Student: The target is a bacterial EVE domain-containing protein: MAYWLVKSEPSAWSWQQQVAKGAKGEAWTGVRNFTARQNLVAMKKGDQAFFYHSNEGKEIVGIAEIIREAYPDPTDKTGRFVCVDIKADKPLKTPVTIAAVKADKRLADMALVKYSRLSVQPVTPAEWKMVCKMGGL

The starting nanobody, numbered sequentially like the target, is: QLQLVESGGGLVQAGGSLRLSCTASGSIDNMGWFRQGPGKEREFVAYIDVVIGITYYADSVKGRFTISRDNAKNTLYLQMNSLKSEDTAVYYCAAFRDGRPPGKDVWGKGTRVTVSS

Predicted starting complex, target first:
């Protein structure tokens, strides 16, 4: 099992909207960074991802599950990009802000800290455990 | 609105070199070069993530082409060495908005490269 983080602007696609999709989930379209693309390609069904509200939220709000492995992104006209399908699994009891992550020296090497503009990122098992604890899980 | 302007195309003999430039009207992190040869579909050439510093190339150009960016000038470059007649194409600069929601890709008008034998 691998751990990830995915970013979404809440004004466009929020955690609440993701939850409303239920078990059918939603295609995670719009990835246009090749490193983020390679991270999607590496995902396996059953992997877990933090759901991060970017821009206006700047916080991790929930945990999602990968339910369909990478396939061509239907919003991409170049043929180079892929998407996965995810569903909401559970919210964090307390959202974990980017400020809280940056303030914790144990998370200094987390991709969320180092690569702020990377929309799909790996998370180490140690980082996953720490952030889940910060989120009251 | 982001705009991309390519320059540097022209006629060059096989084995020669050219450097293409693409000036962006604003800051963007995900850029690349595509090309369309005579009678062919547009194909990927090279891509750079300017934040991470990672580059990607199509197999047909690896070792011959180098993509780079001058962040101070908002300018993307493609250094093309050891040019072949197969490299004859209109070269397009493209910029991509990464993440949700899906954004529209931005394309330049293209710059023509002709490689003569």
């Amino acid at each position: 099992m691998a751990y990830w983080l995915v970013k979404s602007e809440p004004s466009a696609w929020s955690w609440q909207q993701q939850v409303a999709k239920g078990a059918k989930g939603e295609a995670w379209t719009g990835v246009r960074n090749f490193t983020a693309r390679q991270n999607l390609v590496a995902m396996k069904k059953g992997d877990q991802a933090f759901f991060y509200h970017s821009n206006e939220g700047k916080e991790i709000v929930g945990i999602a599950e990968i339910i369909r492995e990478a396939y061509p992104d239907p919003t991409d006209k170049t043929g180079r990009f892929v998407c996965v399908d995810i569903k909401a699994d559970k919210p964090l009891k307390t959202p974990v802000t980017i400020a809280a992550v940056k303030a914790d020296k144990r998370l200094a090497d987390m991709a969320l800290v180092k690569y702020s503009r990377l929309s799909v990122q790996p998370v180490t098992p140690a980082e996953w455990k720490m952030v889940c604890k910060m989120g009251g899980l | 609105q982001l705009q991309l302007v390519e320059s540097g195309g022209g006629l060059v003999q096989a084995g020669g070199s050219l450097r293409l430039s693409c000036t962006a009207s604003g800051s963007i992190d995900n850029m690349g070069w595509f090309r369309q040869g005579p009678g062919k579909e547009r194909e990927f050439v090279a891509y750079i993530d300017v934040v991470i510093g990672i580059t990607y190339y199509a197999d047909s150009v690896k070792g011959r082409f180098t993509i780079s960016r001058d962040n101070a000038k908002n300018t993307l470059y493609l250094q093309m060495n050891s040019l072949k007649s197969e490299d004859t194409a209109v070269y397009y600069c493209a910029a991509f908005r990464d993440g949700r929601p899906p954004g529209k890709d931005v394309w330049g008008k293209g710059t023509r490269v002709t490689v003569s034998s």

Tutor: All structures and binding outcomes here are computed predictions, not laboratory measurements.

Student: Binder Tyr47 touches target Asn33 and Phe34, and binder Gly99 hydrogen-bonds with target Gly30. How do p.Tyr47Trp and p.Gly99His change binding?

Tutor: They leave predicted binding about as is, so neither stays. Trp47 loses a hydrogen bond to target Phe34 but lies against it and Phe81, perhaps compensating. His99 keeps the Gly30 bond, which involves only backbone atoms.

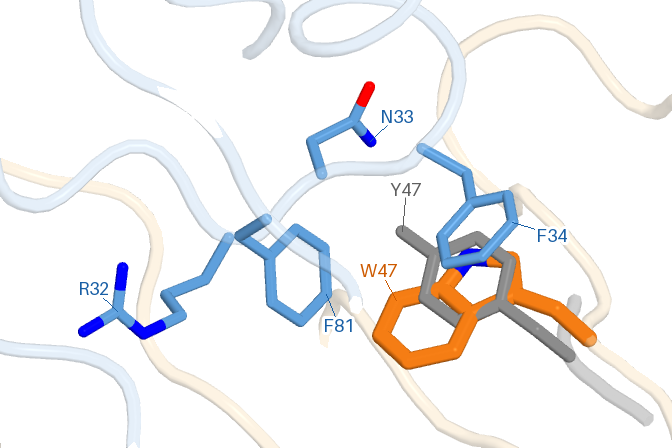
The p.Tyr47Trp site, with the old side chain gray, the new one orange, and target Asn33, Phe34 and Phe81 blue. Throughout, dashed lines are the polar contacts of just the one model drawn; the text follows the consensus of the predictions, so the two can differ.

Student: Binder Phe96 rests against target Arg32, Thr78 and Phe81. Up, down or flat for p.Phe96Lys?

Tutor: Far down, by prediction. No reliable pose emerges, but lysine probably suffers from bringing positive charge beside Arg32.

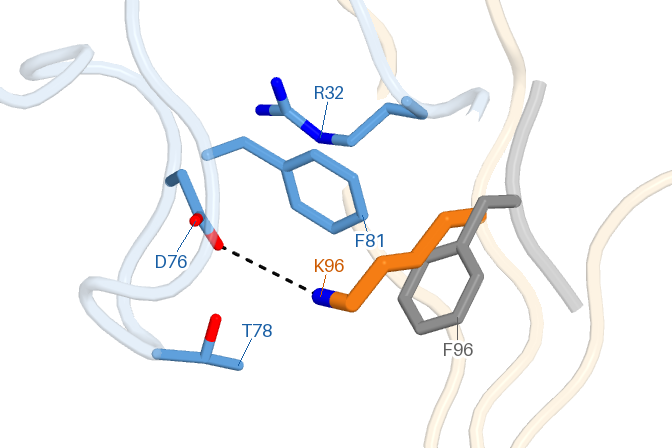
The p.Phe96Lys site with target Arg32, Thr78 and Phe81.

Student: Binder Asp49 hydrogen-bonds to target Asn33, and Gly99 to target Gly30. How do p.Asp49Ala and p.Gly99Glu alter the interaction?

Tutor: The modelled interaction is diminished. Ala49 hardly reaches Asn33, Glu99 approaches the similarly charged target Glu9, and binder Asp29 loses its salt bridge to target Arg117. Either change could be responsible.

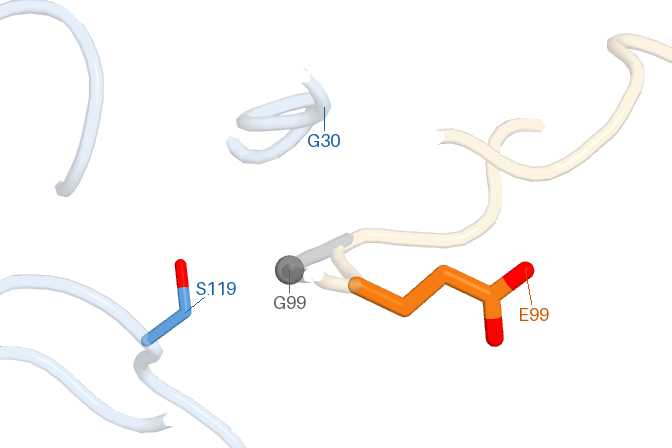
The p.Gly99Glu site with target Gly30 and Ser119.

Student: What does p.Asp49Tyr do, replacing that same partner of target Asn33?

Tutor: It boosts predicted binding, giving the best design so far. Tyr49 leans on Asn33, and binder Arg100 gains a hydrogen bond to target Thr29, although contacts with target Thr35 and Arg117 are lost. Ring packing may substitute for aspartate's bond.

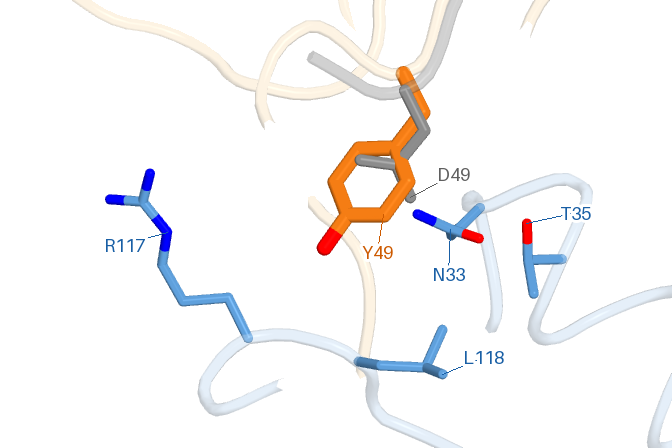
The p.Asp49Tyr site with target Asn33, Thr35 and Arg117.

Student: Which way does binding go with p.Phe96Gln, replacing the ring against target Arg32, Thr78 and Phe81?

Tutor: Sharply down in the model. Gln96 keeps Arg32 and hydrogen-bonds to target Asp76, but leaves Thr78 and Phe81. A polar bond seems poor compensation for aromatic packing here.

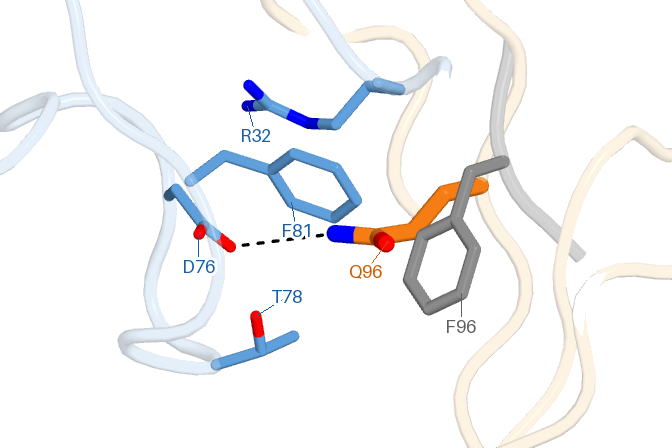
The p.Phe96Gln site with target Arg32, Asp76, Thr78 and Phe81.

Student: How does p.Tyr47Trp alone alter the interaction, where tyrosine meets target Asn33 and Phe34?

Tutor: The predicted interaction is greatly diminished, with no dependable pose. Tryptophan is tolerated alongside Asp49 and His99, so context appears to matter; perhaps it crowds Tyr49.

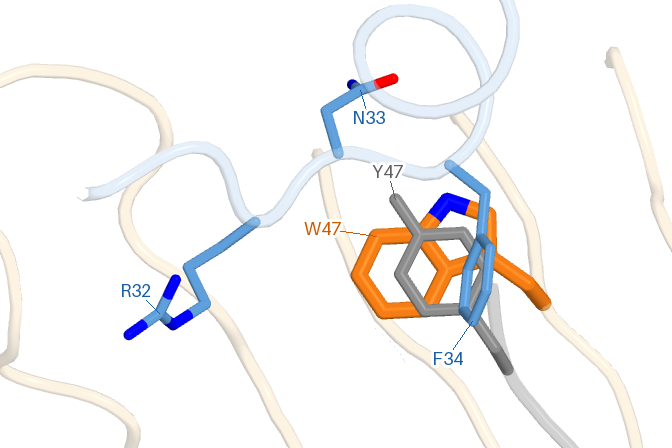
The p.Tyr47Trp site with target Arg32, Asn33 and Phe34.

Student: How do p.Tyr47Glu and p.Gly99Val change binding, given the old residues' bonds to the target backbone at Phe34 and Gly30?

Tutor: They severely erode predicted binding. The mutant's placement is uncertain, so contacts cannot explain it; losing the ring or adding a branched side chain could each hurt.

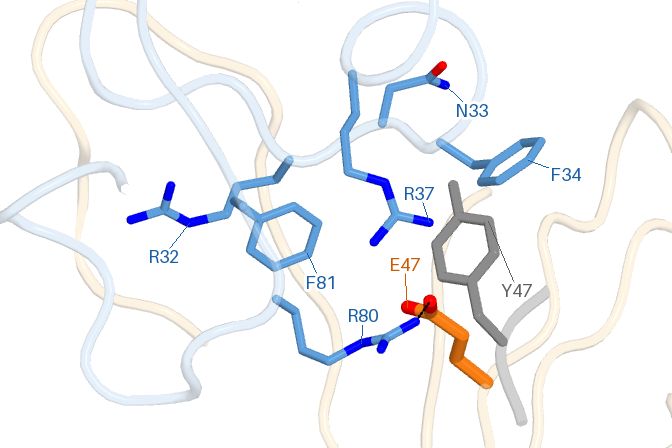
The p.Tyr47Glu site with target Asn33, Phe34 and Phe81.

Student: Binder Asp98 hydrogen-bonds to target Arg32, Asn33 and Ser119, beside Gly99's bond to target Gly30. Up, down or flat for p.Asp98Tyr with p.Gly99His?

Tutor: Steeply down, says the prediction, with no trustworthy pose. Since an earlier mutant tolerates His99, suspicion falls on tyrosine disrupting aspartate's compact network, though that change is not isolated.

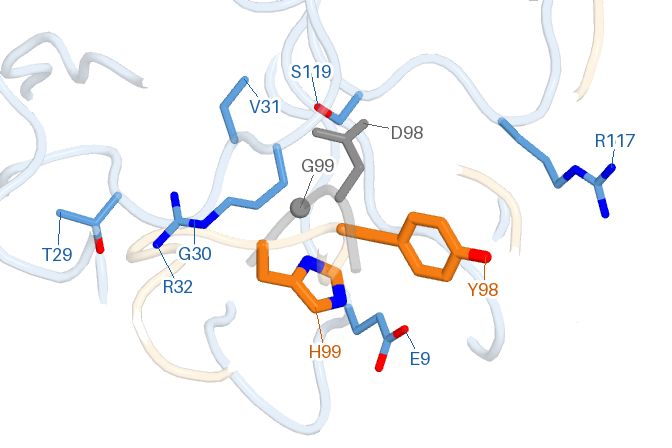
The p.Asp98Tyr and p.Gly99His mutant laid onto the earlier design's pose, with target Gly30, Arg32 and Ser119.

Student: Binder Ile52 now lacks a steady contact, while Arg100 touches target Ser8, Trp13 and Trp28 and forms a salt bridge with Glu26. How do p.Ile52Val and p.Arg100His alter the interaction?

Tutor: The computed interaction is enhanced, and both join the best design so far. Val52 only grazes target Tyr115. His100 nestles against target Trp13 and Trp28 and hydrogen-bonds to Ser8, Glu26 and Thr29. A polar ring plausibly suits this partly aromatic patch, but the two changes' effects cannot be separated.

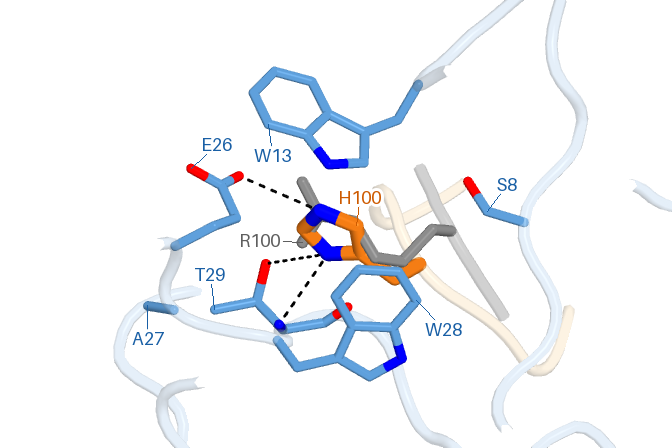
The p.Arg100His site with target Trp13, Glu26, Trp28 and Thr29.

Student: Binder Tyr47 sits on target Asn33 and Phe34, and binder Asp105 pairs with target Arg32. What do p.Tyr47Ser and p.Asp105Arg do?

Tutor: They erode predicted binding heavily. No clear pose results; lost ring packing and repulsion between the arginines are both possible causes.

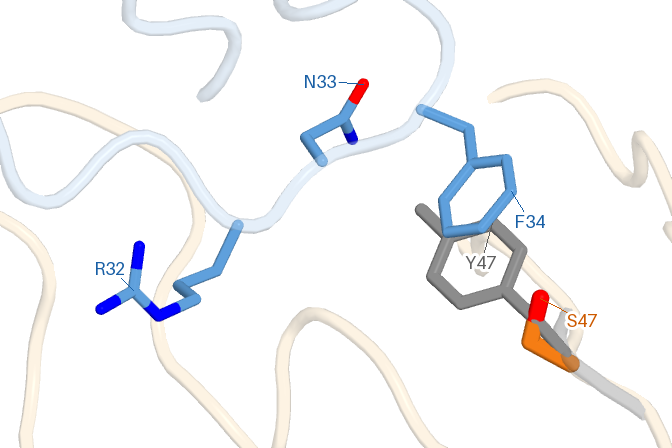
The p.Tyr47Ser site, with the mutant laid onto the earlier design's pose beside target Arg32, Asn33 and Phe34.

Student: Binder Pro101 touches target Ala12 and Trp13, and Pro102 touches target Thr29, Gly30 and Thr75. Which way for p.Pro101Leu with p.Pro102Asn?

Tutor: Roughly flat in the model, so the prolines stay. Leu101 keeps Trp13 and bonds to Thr29 through its backbone, while Asn102 hydrogen-bonds to target Glu9. These gains may offset losses that include binder Asp105's salt bridge.

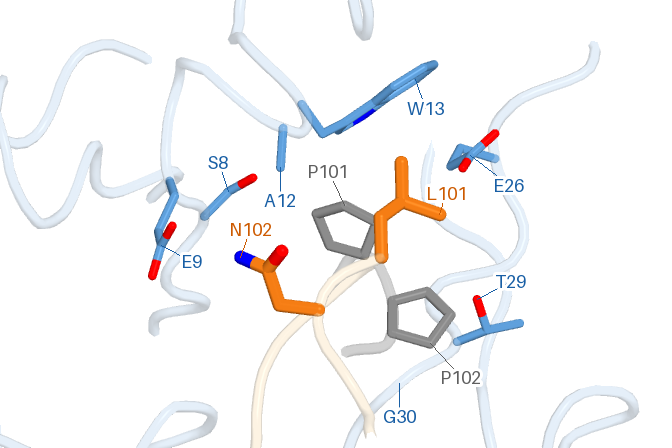
The p.Pro101Leu and p.Pro102Asn sites with target Glu9, Trp13 and Thr29.

Student: Binder Tyr56 contacts target Phe34, and Asp98 bonds to target Arg32, Asn33 and Ser119. What happens to the interaction with p.Tyr56Leu and p.Asp98Ser?

Tutor: It is predicted to be much diminished. Leu56 keeps Phe34 and adds target Arg80, but Ser98 loses Ser119, and binder Asn30, Tyr47 and Phe96 shed contacts. Serine may be too short to complete the network, though leucine could contribute.

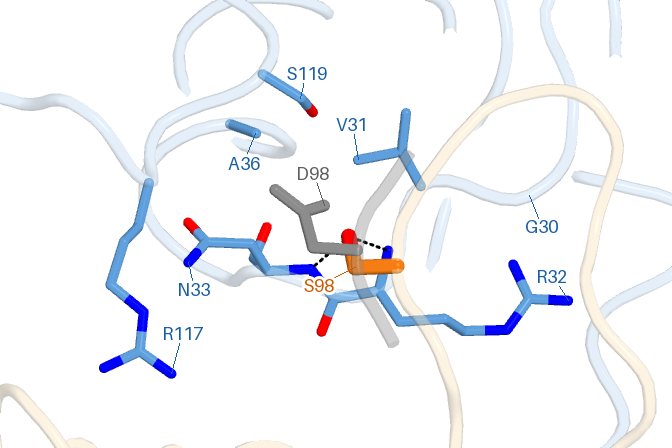
The p.Asp98Ser site with target Arg32, Asn33 and Ser119.

Student: Binder His100 lies against target Trp13, Glu26, Trp28 and Thr29, and Pro101 against target Ala12 and Trp13. How do p.His100Arg and p.Pro101Tyr change binding?

Tutor: They erode modelled binding. Arg100 regains the Glu26 salt bridge, but Tyr101 misses Trp13, and binder Pro102 leaves target Thr29 and Thr75. The loop probably fits less snugly, through either change.

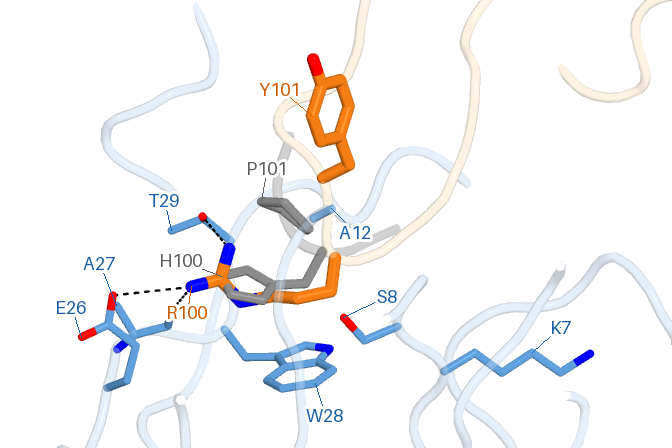
The p.His100Arg and p.Pro101Tyr sites with target Ala12, Glu26, Trp28 and Thr29.

Student: Binder Tyr49 leans on target Asn33, and Gly99 bonds to target Gly30. Up, down or flat for p.Tyr49Asp with p.Gly99Ala?

Tutor: Up, by prediction, making this the best design so far. Asp49 hydrogen-bonds to target Asn33 and Thr35, Ala99 keeps the backbone bond, and binder Val51 reaches target Arg117 and Leu118. Since tyrosine beats aspartate in the earlier setting, alanine may help by stiffening the loop, or the intervening changes may favor aspartate.

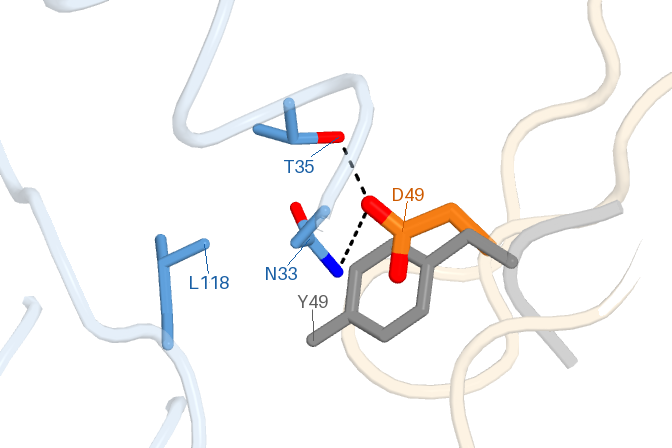
The p.Tyr49Asp site with target Asn33, Thr35 and Leu118.

Student: Binder Val52 now touches target Thr35 and Leu118. How does p.Val52Tyr alter the interaction?

Tutor: The predicted interaction is greatly enhanced, and the change stays. Tyr52 lies against target Tyr115 and Arg117 and hydrogen-bonds to the backbone of Ser116 and Arg117. Its ring and hydroxyl apparently bridge a gap that valine cannot.

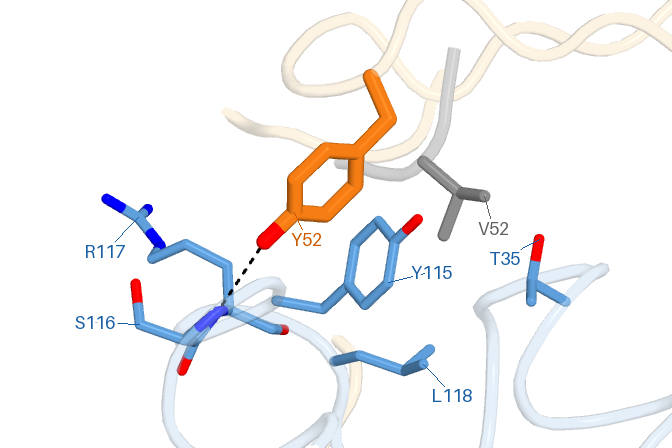
The p.Val52Tyr site with target Tyr115, Ser116 and Arg117.

Student: Binder Asp49 still hydrogen-bonds to target Asn33. What does p.Asp49Thr do?

Tutor: It strongly erodes predicted binding. Thr49 merely brushes target Asn33, Phe34 and Thr35, and binder Tyr52 trades its two backbone bonds for one to target Lys114. Threonine seems to offer neither aspartate's bond nor tyrosine's packing.

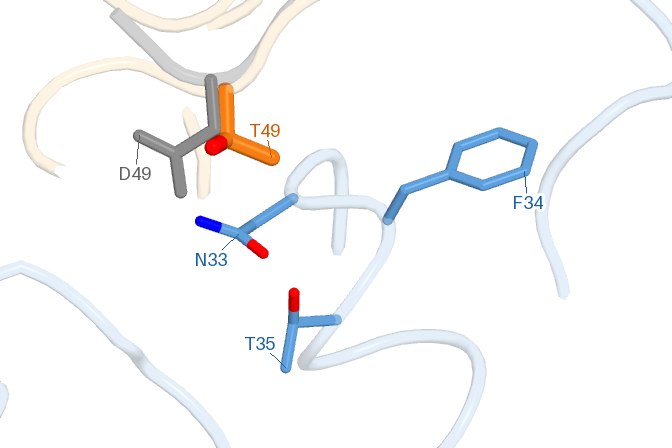
The p.Asp49Thr site with target Asn33, Phe34 and Thr35.

Student: Which design comes out best overall?

Tutor: The one differing from the start by p.Ile52Tyr, p.Gly99Ala and p.Arg100His, predicted to bind far better through a confidently modelled interface: QLQLVESGGGLVQAGGSLRLSCTASGSIDNMGWFRQGPGKEREFVAYIDVVYGITYYADSVKGRFTISRDNAKNTLYLQMNSLKSEDTAVYYCAAFRDAHPPGKDVWGKGTRVTVSS

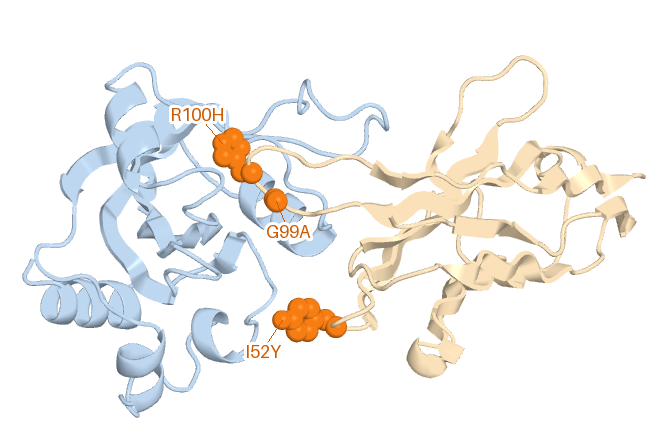
The final complex, with the target pale blue, the binder pale orange and side chains differing from the start as orange spheres.

Student: What does this target want from a binder?

Tutor: The predictions favor aromatic packing around well-placed hydrogen bonds. Binder Tyr47 and Phe96 cover the target's Arg32 to Phe34 stretch, while binder Asp98 bonds to its backbone and to target Ser119. Binder position 49 does best engaging target Asn33, through aspartate or, depending on context, tyrosine. Binder Tyr52, reaching target Tyr115 to Arg117, gives the clearest single gain. The favored binder loop has a small residue at 99 and histidine at 100 against target Trp13 and Trp28, though neither is tested alone.

The predictions disfavor polar replacements for binder Phe96, threonine at 49, and tryptophan at 47 alongside Tyr49. Paired changes also caution, less certainly, against removing the binder's ring at 47, replacing Asp98, or placing like charges near target Glu9 or Arg32.